The target was a DUF427 domain-containing protein from Rhodospirillales: MTDESHRAEISMAGEPYVAKVAGVTVARSDRAMVLEEVYGEKSYPPVIYFPREDVAAESLQPTDHHSHCPIKGDASYFTVKADGEALENAAWTYPQPLPQAAAVKGYVAFYPDKVIVERA

The starting design was a 65-residue minibinder: MTRAERKRRIAELEEQLEELAEEYEEAKEQGLTRAELVRRFSRRFFELKREIDELYLEDRREAEQ

Predicted complex (target, then binder):
């Protein structure tokens, strides 16, 4: 659903963030971005996006799963692997984002119910 | 799931997102830190958004048949 008041607000986190699976660090960055989706005057909890180069390459296995966001574009997904765990479709990226999400083009975000994302 | 059932489910989930957004705004007004807000709200937000995005994709695929 596209709503004229639906938008993304992106800013630098300004502090380091880490993503972990079972205590193993799969991403760590001083350059993480924060994305908040906003509908009218209401905002949703922030999403932390990591530069692709700050994510352990061996931890990401591309899948054929996709989703669509009306203001961010089409997301491609990864299984996140670490410490013998394989968390299917637990991370995503926007390779060709729509203009509002251009600042996170190619960045990787993780589902916080599967991957712990916190201040380092 | 039928097309009609999917549309109803999307509406239910979008209502839950609206409620979450209200709770999130209230928590921000109460002075919770960014770390506290992420810890309290991000899991539920992602659960809802993930399901909604999947349902919209299914709806689009069926419309293109």
């Amino acid at each position: 659903m596209t709503d004229e008041s639906h938008r993304a607000e992106i800013s630098m986190a300004g502090e380091p963030y880490v993503a972990k699976v079972a205590g193993v660090t799969v991403a760590r960055s001083d350059r993480a971005m924060v994305l908040e989706e906003v509908y009218g005057e209401k905002s949703y909890p922030p999403v932390i996006y990591f530069p692709r180069e700050d994510v352990a390459a061996e931890s990401l296995q591309p899948t054929d799963h996709h989703s669509h966001c009306p203001i961010k574009g089409d997301a491609s997904y990864f299984t996140v692997k670490a410490d013998g765990e394989a968390l299917e479709n637990a991370a995503w990226t926007y390779p060709q984002p729509l203009p509002q999400a251009a600042a996170v083009k190619g960045y990787v975000a993780f589902y916080p119910d599967k991957v712990i994302v916190e201040r380092a | 799931m039928t097309r009609a059932e999917r549309k109803r489910r999307i509406a239910e989930l979008e209502e839950q997102l609206e409620e979450l957004a209200e709770e999130y705004e209230e928590a921000k007004e109460q002075g919770l830190t960014r770390a506290e807000l992420v810890r309290r709200f991000s899991r539920r937000f992602f659960e809802l958004k993930r399901e909604i995005d999947e349902l919209y994709l299914e709806d689009r695929r069926e419309a293109e048949q």

The site on the target comprised strand residues, including Tyr17, Glu36, Glu37 and Lys42 to Tyr44, and loop residues, including Pro45, Pro46, His65 and Tyr111 to Lys114. All structures and changes in binding described here were predicted by computation, and none was checked by experiment.

## Step 1: Glu14 and Phe46

Two swaps were made in the binder: Glu14 to Arg in helix 1 and Phe46 to Gly in helix 2. The starting design could not be placed reliably on the target, so neither old residue had assignable contacts. The predicted outcome was a large improvement in binding, and both swaps were kept.

Arg14 made no consistent contact, while Gly46 lay just within reach of the target's Tyr111, Pro112 and Asp113. Removing the bulky ring may have let helix 2 approach this loop, but neither swap was tested alone.

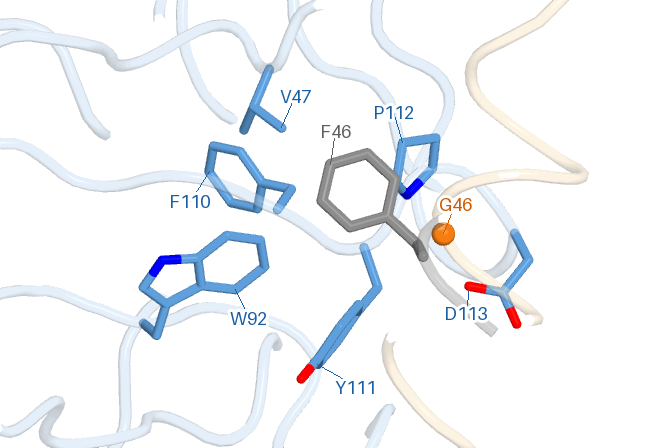
Phe46 to Gly near the target's Tyr111, Pro112 and Asp113, with the old side chain in gray, the new residue in orange and target residues in blue. Here and below, any dashes link polar atoms that lie close in one sampled model; some don't hold up in repeat predictions, and the text doesn't count them.

## Step 2: Phe45 and Gly46

In helix 2, Phe45 was changed to His and Gly46 to Met. Phe45 had packed on the target's Tyr44, Pro45 and Val47, while Gly46 had skirted the Tyr111 loop. Compared with the best design so far, this binder showed no change in predicted affinity and was set aside.

His45 hydrogen-bonded to the backbone of the target's Pro45, and Met46 packed on its Val47, Trp92, Tyr111 and Pro112. The binder's Ser42 lost contact with Pro112, and its Lys49 came near the target's like-charged Lys72. Gains and losses may have cancelled.

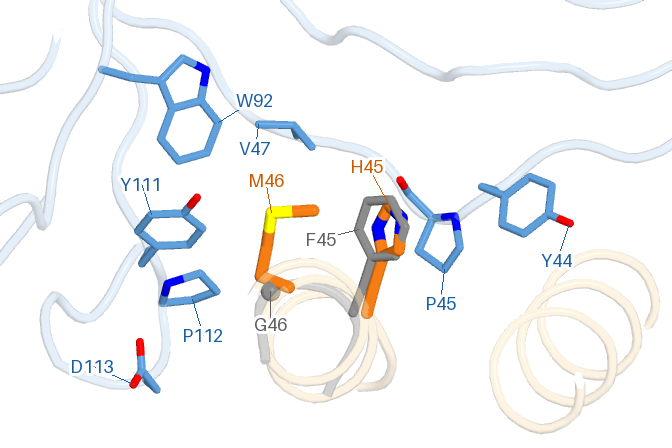
Phe45 to His and Gly46 to Met, with the target's Tyr44, Pro45, Val47, Trp92, Tyr111 and Pro112.

## Step 3: Leu17

Leu17, which grazed the target's Tyr44 from helix 1, was swapped to Asn. The modelled effect on target engagement was negligible, and Leu stayed.

Asn17 packed on Tyr44, and the binder's Lys49 settled against the target's Trp92 and Tyr111, though close to its Lys72. Position 17 seemed peripheral enough to accept a polar or a hydrophobic side chain.

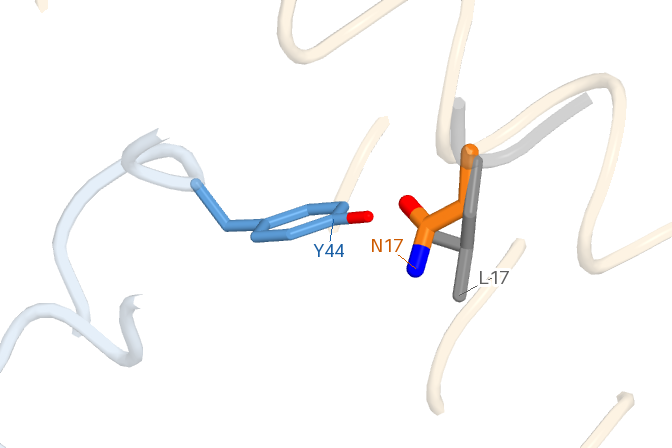
Leu17 to Asn beside the target's Tyr44.

## Step 4: Arg43

Arg43 in helix 2, which packed on the target's Asp113, was changed to Val. Predicted binding persisted essentially unchanged, and the swap was not adopted.

Val43 packed on both Pro112 and Asp113. The arginine had formed no salt bridge there, which may explain why its charge was dispensable.

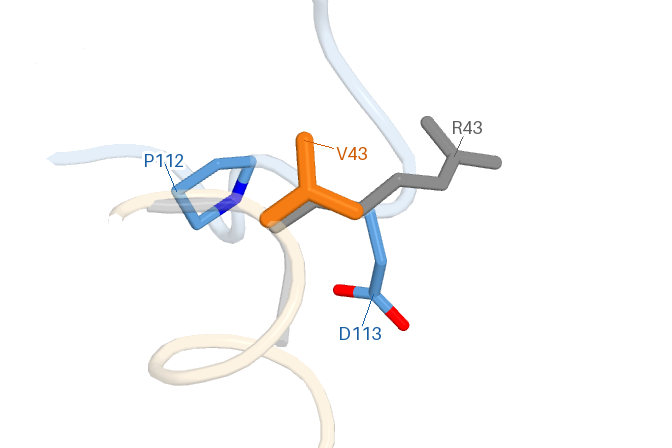
Arg43 to Val beside the target's Pro112 and Asp113.

## Step 5: Glu18 and Arg50

This step combined Glu18 to Lys in helix 1 with Arg50 to Leu in helix 2. Glu18 had formed a salt bridge with the target's Lys42 and a hydrogen bond to its Tyr44. Arg50 had bridged to the target's Asp113 and packed on its Tyr111 and like-charged Lys114. The prediction placed the variant below the best design so far, and it was dropped.

Lys18 only brushed Tyr44, Leu50 retained only the packing on Tyr111, and the binder's Ala35 left the target's Arg119. Each swap had removed a salt bridge, so either could have caused the decline.

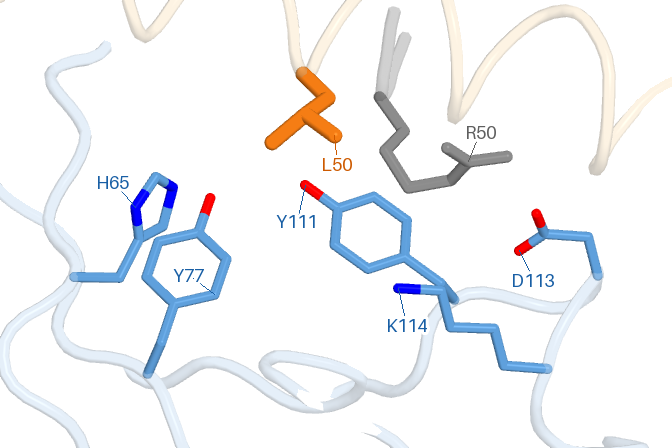
Arg50 to Leu with the target's Tyr111, Asp113 and Lys114.

## Step 6: Ala21 and Gly46

The binder received Ala21 to Asp and Gly46 to Ala. Ala21 had packed on the target's Lys42 and Tyr44 from helix 1, and Gly46 had lightly touched the Tyr111 loop. The computed outcome was a steep decline in binding, and both swaps were discarded.

The binder no longer took a dependable position on the target. Since position 46 had accommodated Met in step 2, the likelier cause was Asp21, which put a larger, charged group where a methyl had fitted. The paired swaps left this unproven.

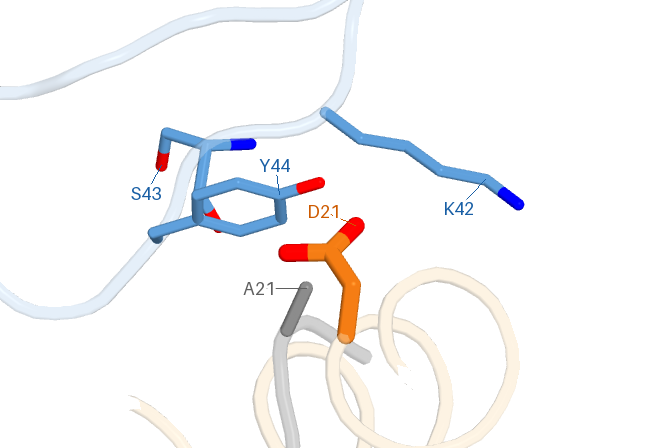
Ala21 to Asp with the target's Lys42, Ser43 and Tyr44.

## Step 7: Phe41

Phe41 in helix 2, which rested on the target's Pro45, was swapped to Tyr. Relative to the best design so far, expected affinity was about the same, and Phe was retained.

Tyr41 packed on the same proline. Aromatic faces suit proline rings, and the added hydroxyl found no partner on the target.

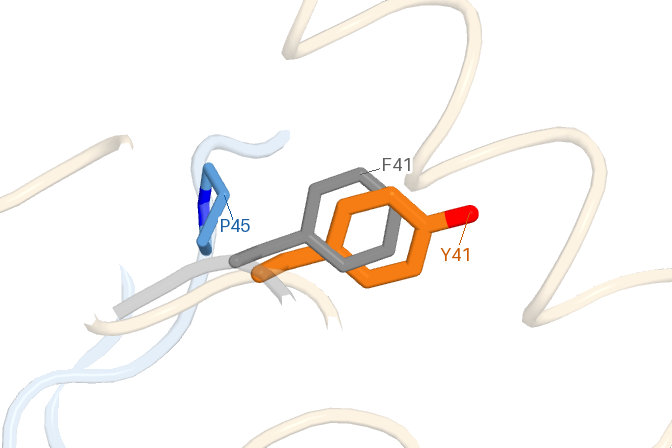
Phe41 to Tyr against the target's Pro45.

## Step 8: Lys49 and Asp53

In helix 2, Lys49 was changed to Met and Asp53 to Ser. Lys49 had made marginal contact with the target's Glu37, and Asp53 had hydrogen-bonded to its Tyr111. Predicted engagement was comparable to that of the best design so far, so neither swap was carried forward.

Met49 had no lasting contact, and Ser53 scarcely reached Tyr111. The lost interactions apparently contributed little at this stage.

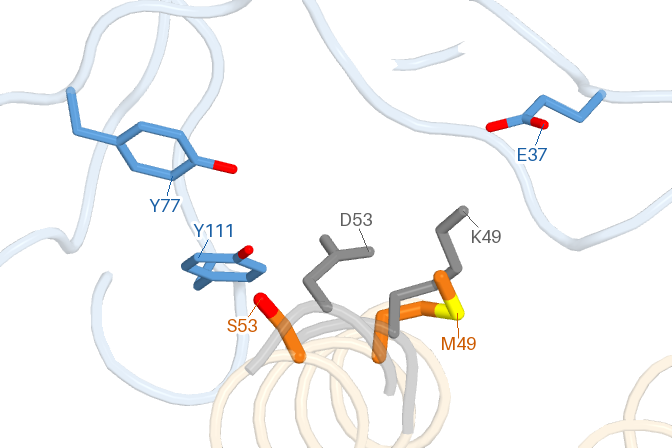
Lys49 to Met and Asp53 to Ser, with the target's Glu37, Tyr77 and Tyr111.

## Step 9: Phe45

Phe45 to His was made on its own, replacing the ring that packed on the target's Tyr44, Pro45 and Val47. Binding was predicted to improve, and this became the best design so far.

His45 still packed on Pro45 and also hydrogen-bonded to its backbone. Histidine can donate a hydrogen bond to a carbonyl oxygen, as phenylalanine cannot, and this probably outweighed the lost packing. In hindsight, Met46 appeared to have offset the benefit in step 2.

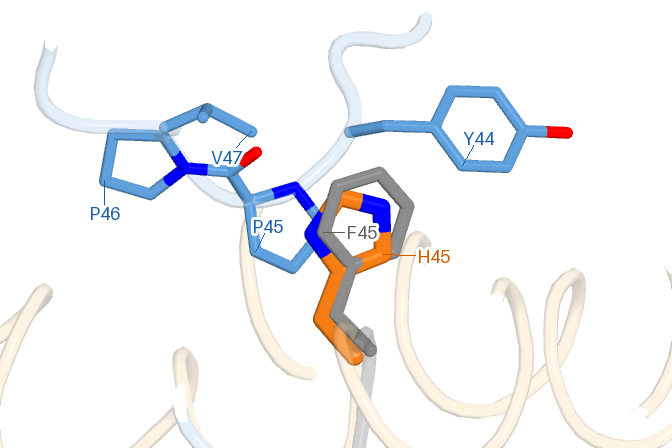
Phe45 to His with the target's Tyr44, Pro45, Pro46 and Val47.

## Step 10: Arg50

Arg50 was swapped to Pro, replacing the side chain that bridged to the target's Asp113 and packed on its Tyr111 and Lys114. The calculation put this variant far below the best design so far, and it was rejected.

Pro50 touched only Tyr111, and the binder's Leu57 came away from the target's His65. Besides removing the salt bridge, proline probably distorted helix 2, because it lacks the amide hydrogen that helical bonding requires.

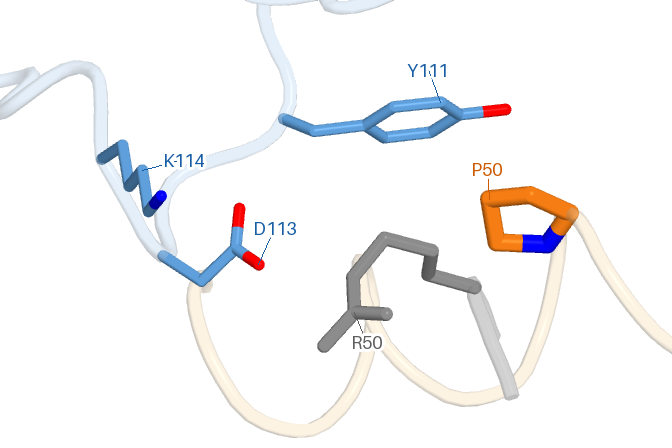
Arg50 to Pro with the target's Tyr111, Asp113 and Lys114.

## Step 11: Glu22 and Tyr24

Two swaps were made in helix 1: Glu22 to Asp and Tyr24 to Val. Glu22 had formed a salt bridge with the target's Lys42. Tyr24 had hydrogen-bonded to the target's Glu36 and packed on it and on the stretch from Ser43 to Pro46. The predicted result was a large fall in binding, and neither swap was kept.

Asp22 preserved the bridge, but Val24 reached only Pro45. The binder's His45 lost its hydrogen bond and its Val38 left the target's Tyr17, although its Arg34 and Leu37 gained contact with the target's Pro46. Loss of the tyrosine's broad ring and hydroxyl was the more plausible cause.

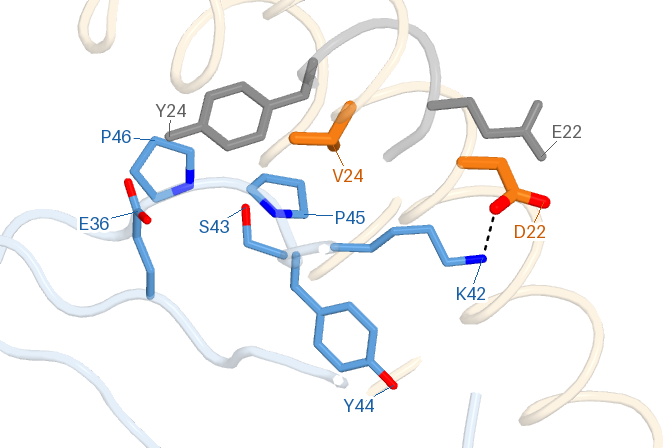
Glu22 to Asp and Tyr24 to Val, with the target's Glu36 and Lys42 through Pro46.

## Step 12: Arg34

Arg34 in helix 2 was changed to Leu. It had hydrogen-bonded to the target's Ser11 and Ala13 backbone, and packed on the target's Ala13 and Val34. Against the best design so far, this binder showed a gain in predicted affinity, and Leu34 was carried forward.

The leucine packed among the target's Ala13, Tyr17, Val34 and Pro46, and the backbone of the binder's Ala35 gained a hydrogen bond to Tyr17. This largely nonpolar patch probably suited a compact hydrophobic group better than a charged one that was costly to remove from water.

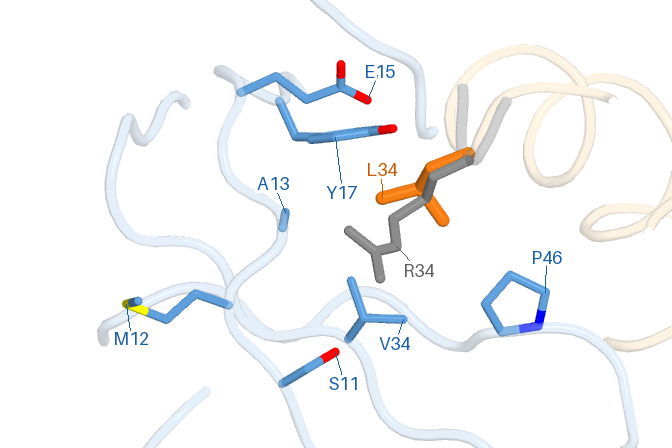
Arg34 to Leu with the target's Ser11, Ala13, Tyr17, Val34 and Pro46.

## Step 13: Arg50

Arg50 to Asp reversed the charge of the residue that paired with the target's Asp113 and lay against its Tyr111 and Lys114. Modelled engagement was reduced, and Arg remained.

Asp50 formed a salt bridge with Lys114 but sat near the like-charged Asp113 and no longer packed on Tyr111. The binder's Lys49 also lost a salt bridge it had by then formed with the target's Glu37. Arginine's length and positive charge seemed the better match for this loop.

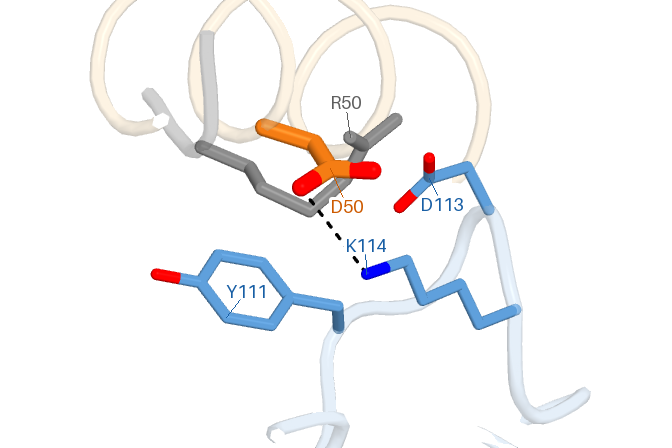
Arg50 to Asp with the target's Tyr111, Asp113 and Lys114.

## Step 14: Glu47

Glu47 in helix 2, which lay against the target's Asp113 despite sharing its charge, was swapped to His. Binding was predicted to stay much as it was, and the swap was left out.

His47 kept the packing without the charge conflict. That repulsion may have been weak to begin with, perhaps screened by water.

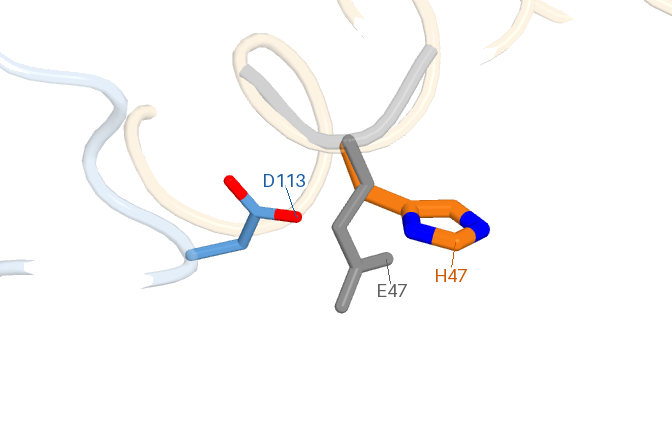
Glu47 to His beside the target's Asp113.

## Step 15: Glu18

Glu18 to Gln neutralized the helix 1 residue that bridged to the target's Lys42 and hydrogen-bonded to its Tyr44. The prediction placed the variant level with the best design so far, which therefore stood.

Gln18 only grazed those residues, and the binder's Ala35 lost its hydrogen bond to the target's Tyr17. The contacts did not explain why these losses cost so little. The result hinted that the decline in step 5 owed more to Leu50, although Lys18 could also have been repelled by Lys42.

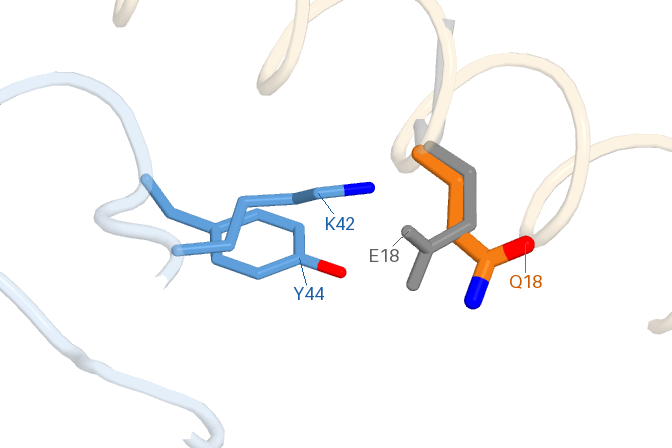
Glu18 to Gln with the target's Lys42 and Tyr44.

## Step 16: Lys49 and Leu57

Helix 2 received Lys49 to Arg and Leu57 to Gln. Lys49 had formed a salt bridge with the target's Glu37, and Leu57 had packed on its His65. The computed outcome was an improvement in binding, and both swaps were adopted.

Arg49 maintained the bridge. Gln57 still packed on His65 and added a hydrogen bond to the backbone of the target's His66, while the binder's Asp53 gained one to His65. These bonds may have secured the far end of the helix, but the contributions of the two swaps could not be separated.

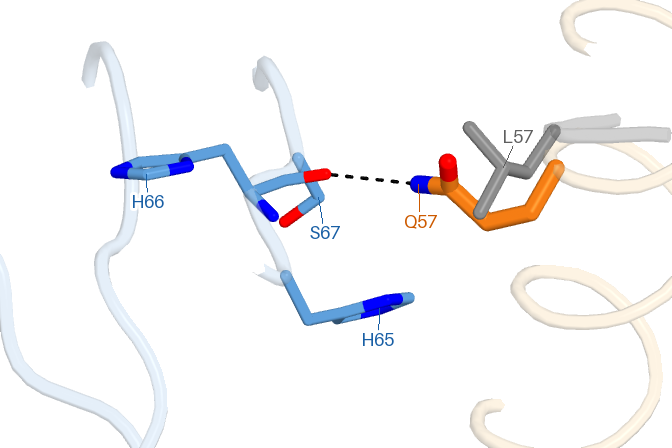
Leu57 to Gln with the target's His65, His66 and Ser67.

## Step 17: Glu25 and Arg43

Glu25 was changed to Leu in helix 1, and Arg43 to Ser in helix 2. Glu25 had packed on the target's Lys42 and hydrogen-bonded to the side chain and backbone of its Ser43, while Arg43 had packed on its Asp113. Compared with the best design so far, predicted affinity was about equal, and the swaps were not retained.

Both new residues made only glancing contacts. The binder's Glu22 lost its bridge to Lys42, but its Glu18 gained packing there, and its Glu47 moved away from Asp113. These shifts may have balanced the lost hydrogen bonds.

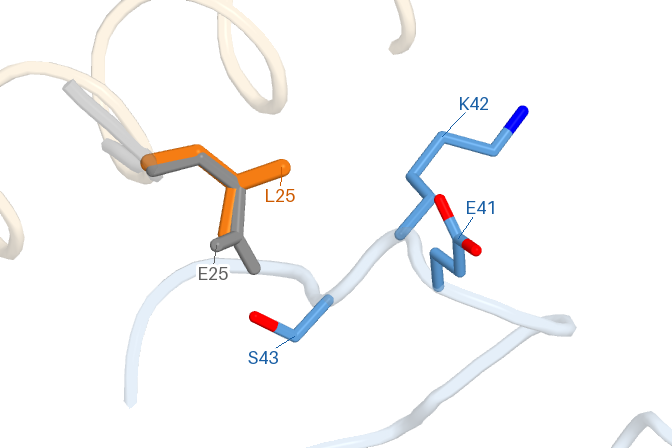
Glu25 to Leu with the target's Glu41, Lys42 and Ser43.

## The resulting design

The best design overall came from step 16: MTRAERKRRIAELREQLEELAEEYEEAKEQGLTLAELVRRFSRRHGELRREIDELYQEDRREAEQ

It carried Glu14 to Arg, Arg34 to Leu, Phe45 to His, Phe46 to Gly, Lys49 to Arg and Leu57 to Gln. Its interface was modelled with confidence, and its predicted binding was far better than that of the starting design.

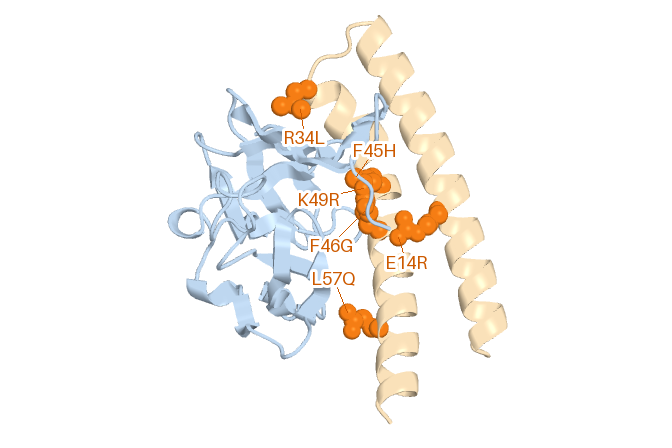
The whole final complex, with the target in pale blue, the binder in pale orange and the side chains that differ from the start as orange spheres.

## What the target wanted from a binder

The predictions favored a close fit around the target's Lys42 to Pro46. In the binder, this meant a small Ala21, a broad Tyr24 that also reached the target's Glu36, an aromatic ring at position 41, and a His45 that could both pack and bond to the target's backbone. The evidence for Ala21 and Tyr24 came from paired swaps.

Along helix 2, the predictions favored hydrophobic Leu34 in the patch around the target's Tyr17 and a long, positive Arg50 opposite its Asp113. Gly46 was favored together with Arg14, as was Arg49, facing the target's Glu37, together with Gln57, facing its His65 and His66. Binder positions 17, 43 and 47 were tolerant, and the polar contacts of Glu18 and Glu25 appeared expendable.

The predictions argued against proline or an acid at binder position 50 and a charged arginine at 34. Less certainly, they argued against an acid at 21, a small side chain at 24 and a bulky one at 46.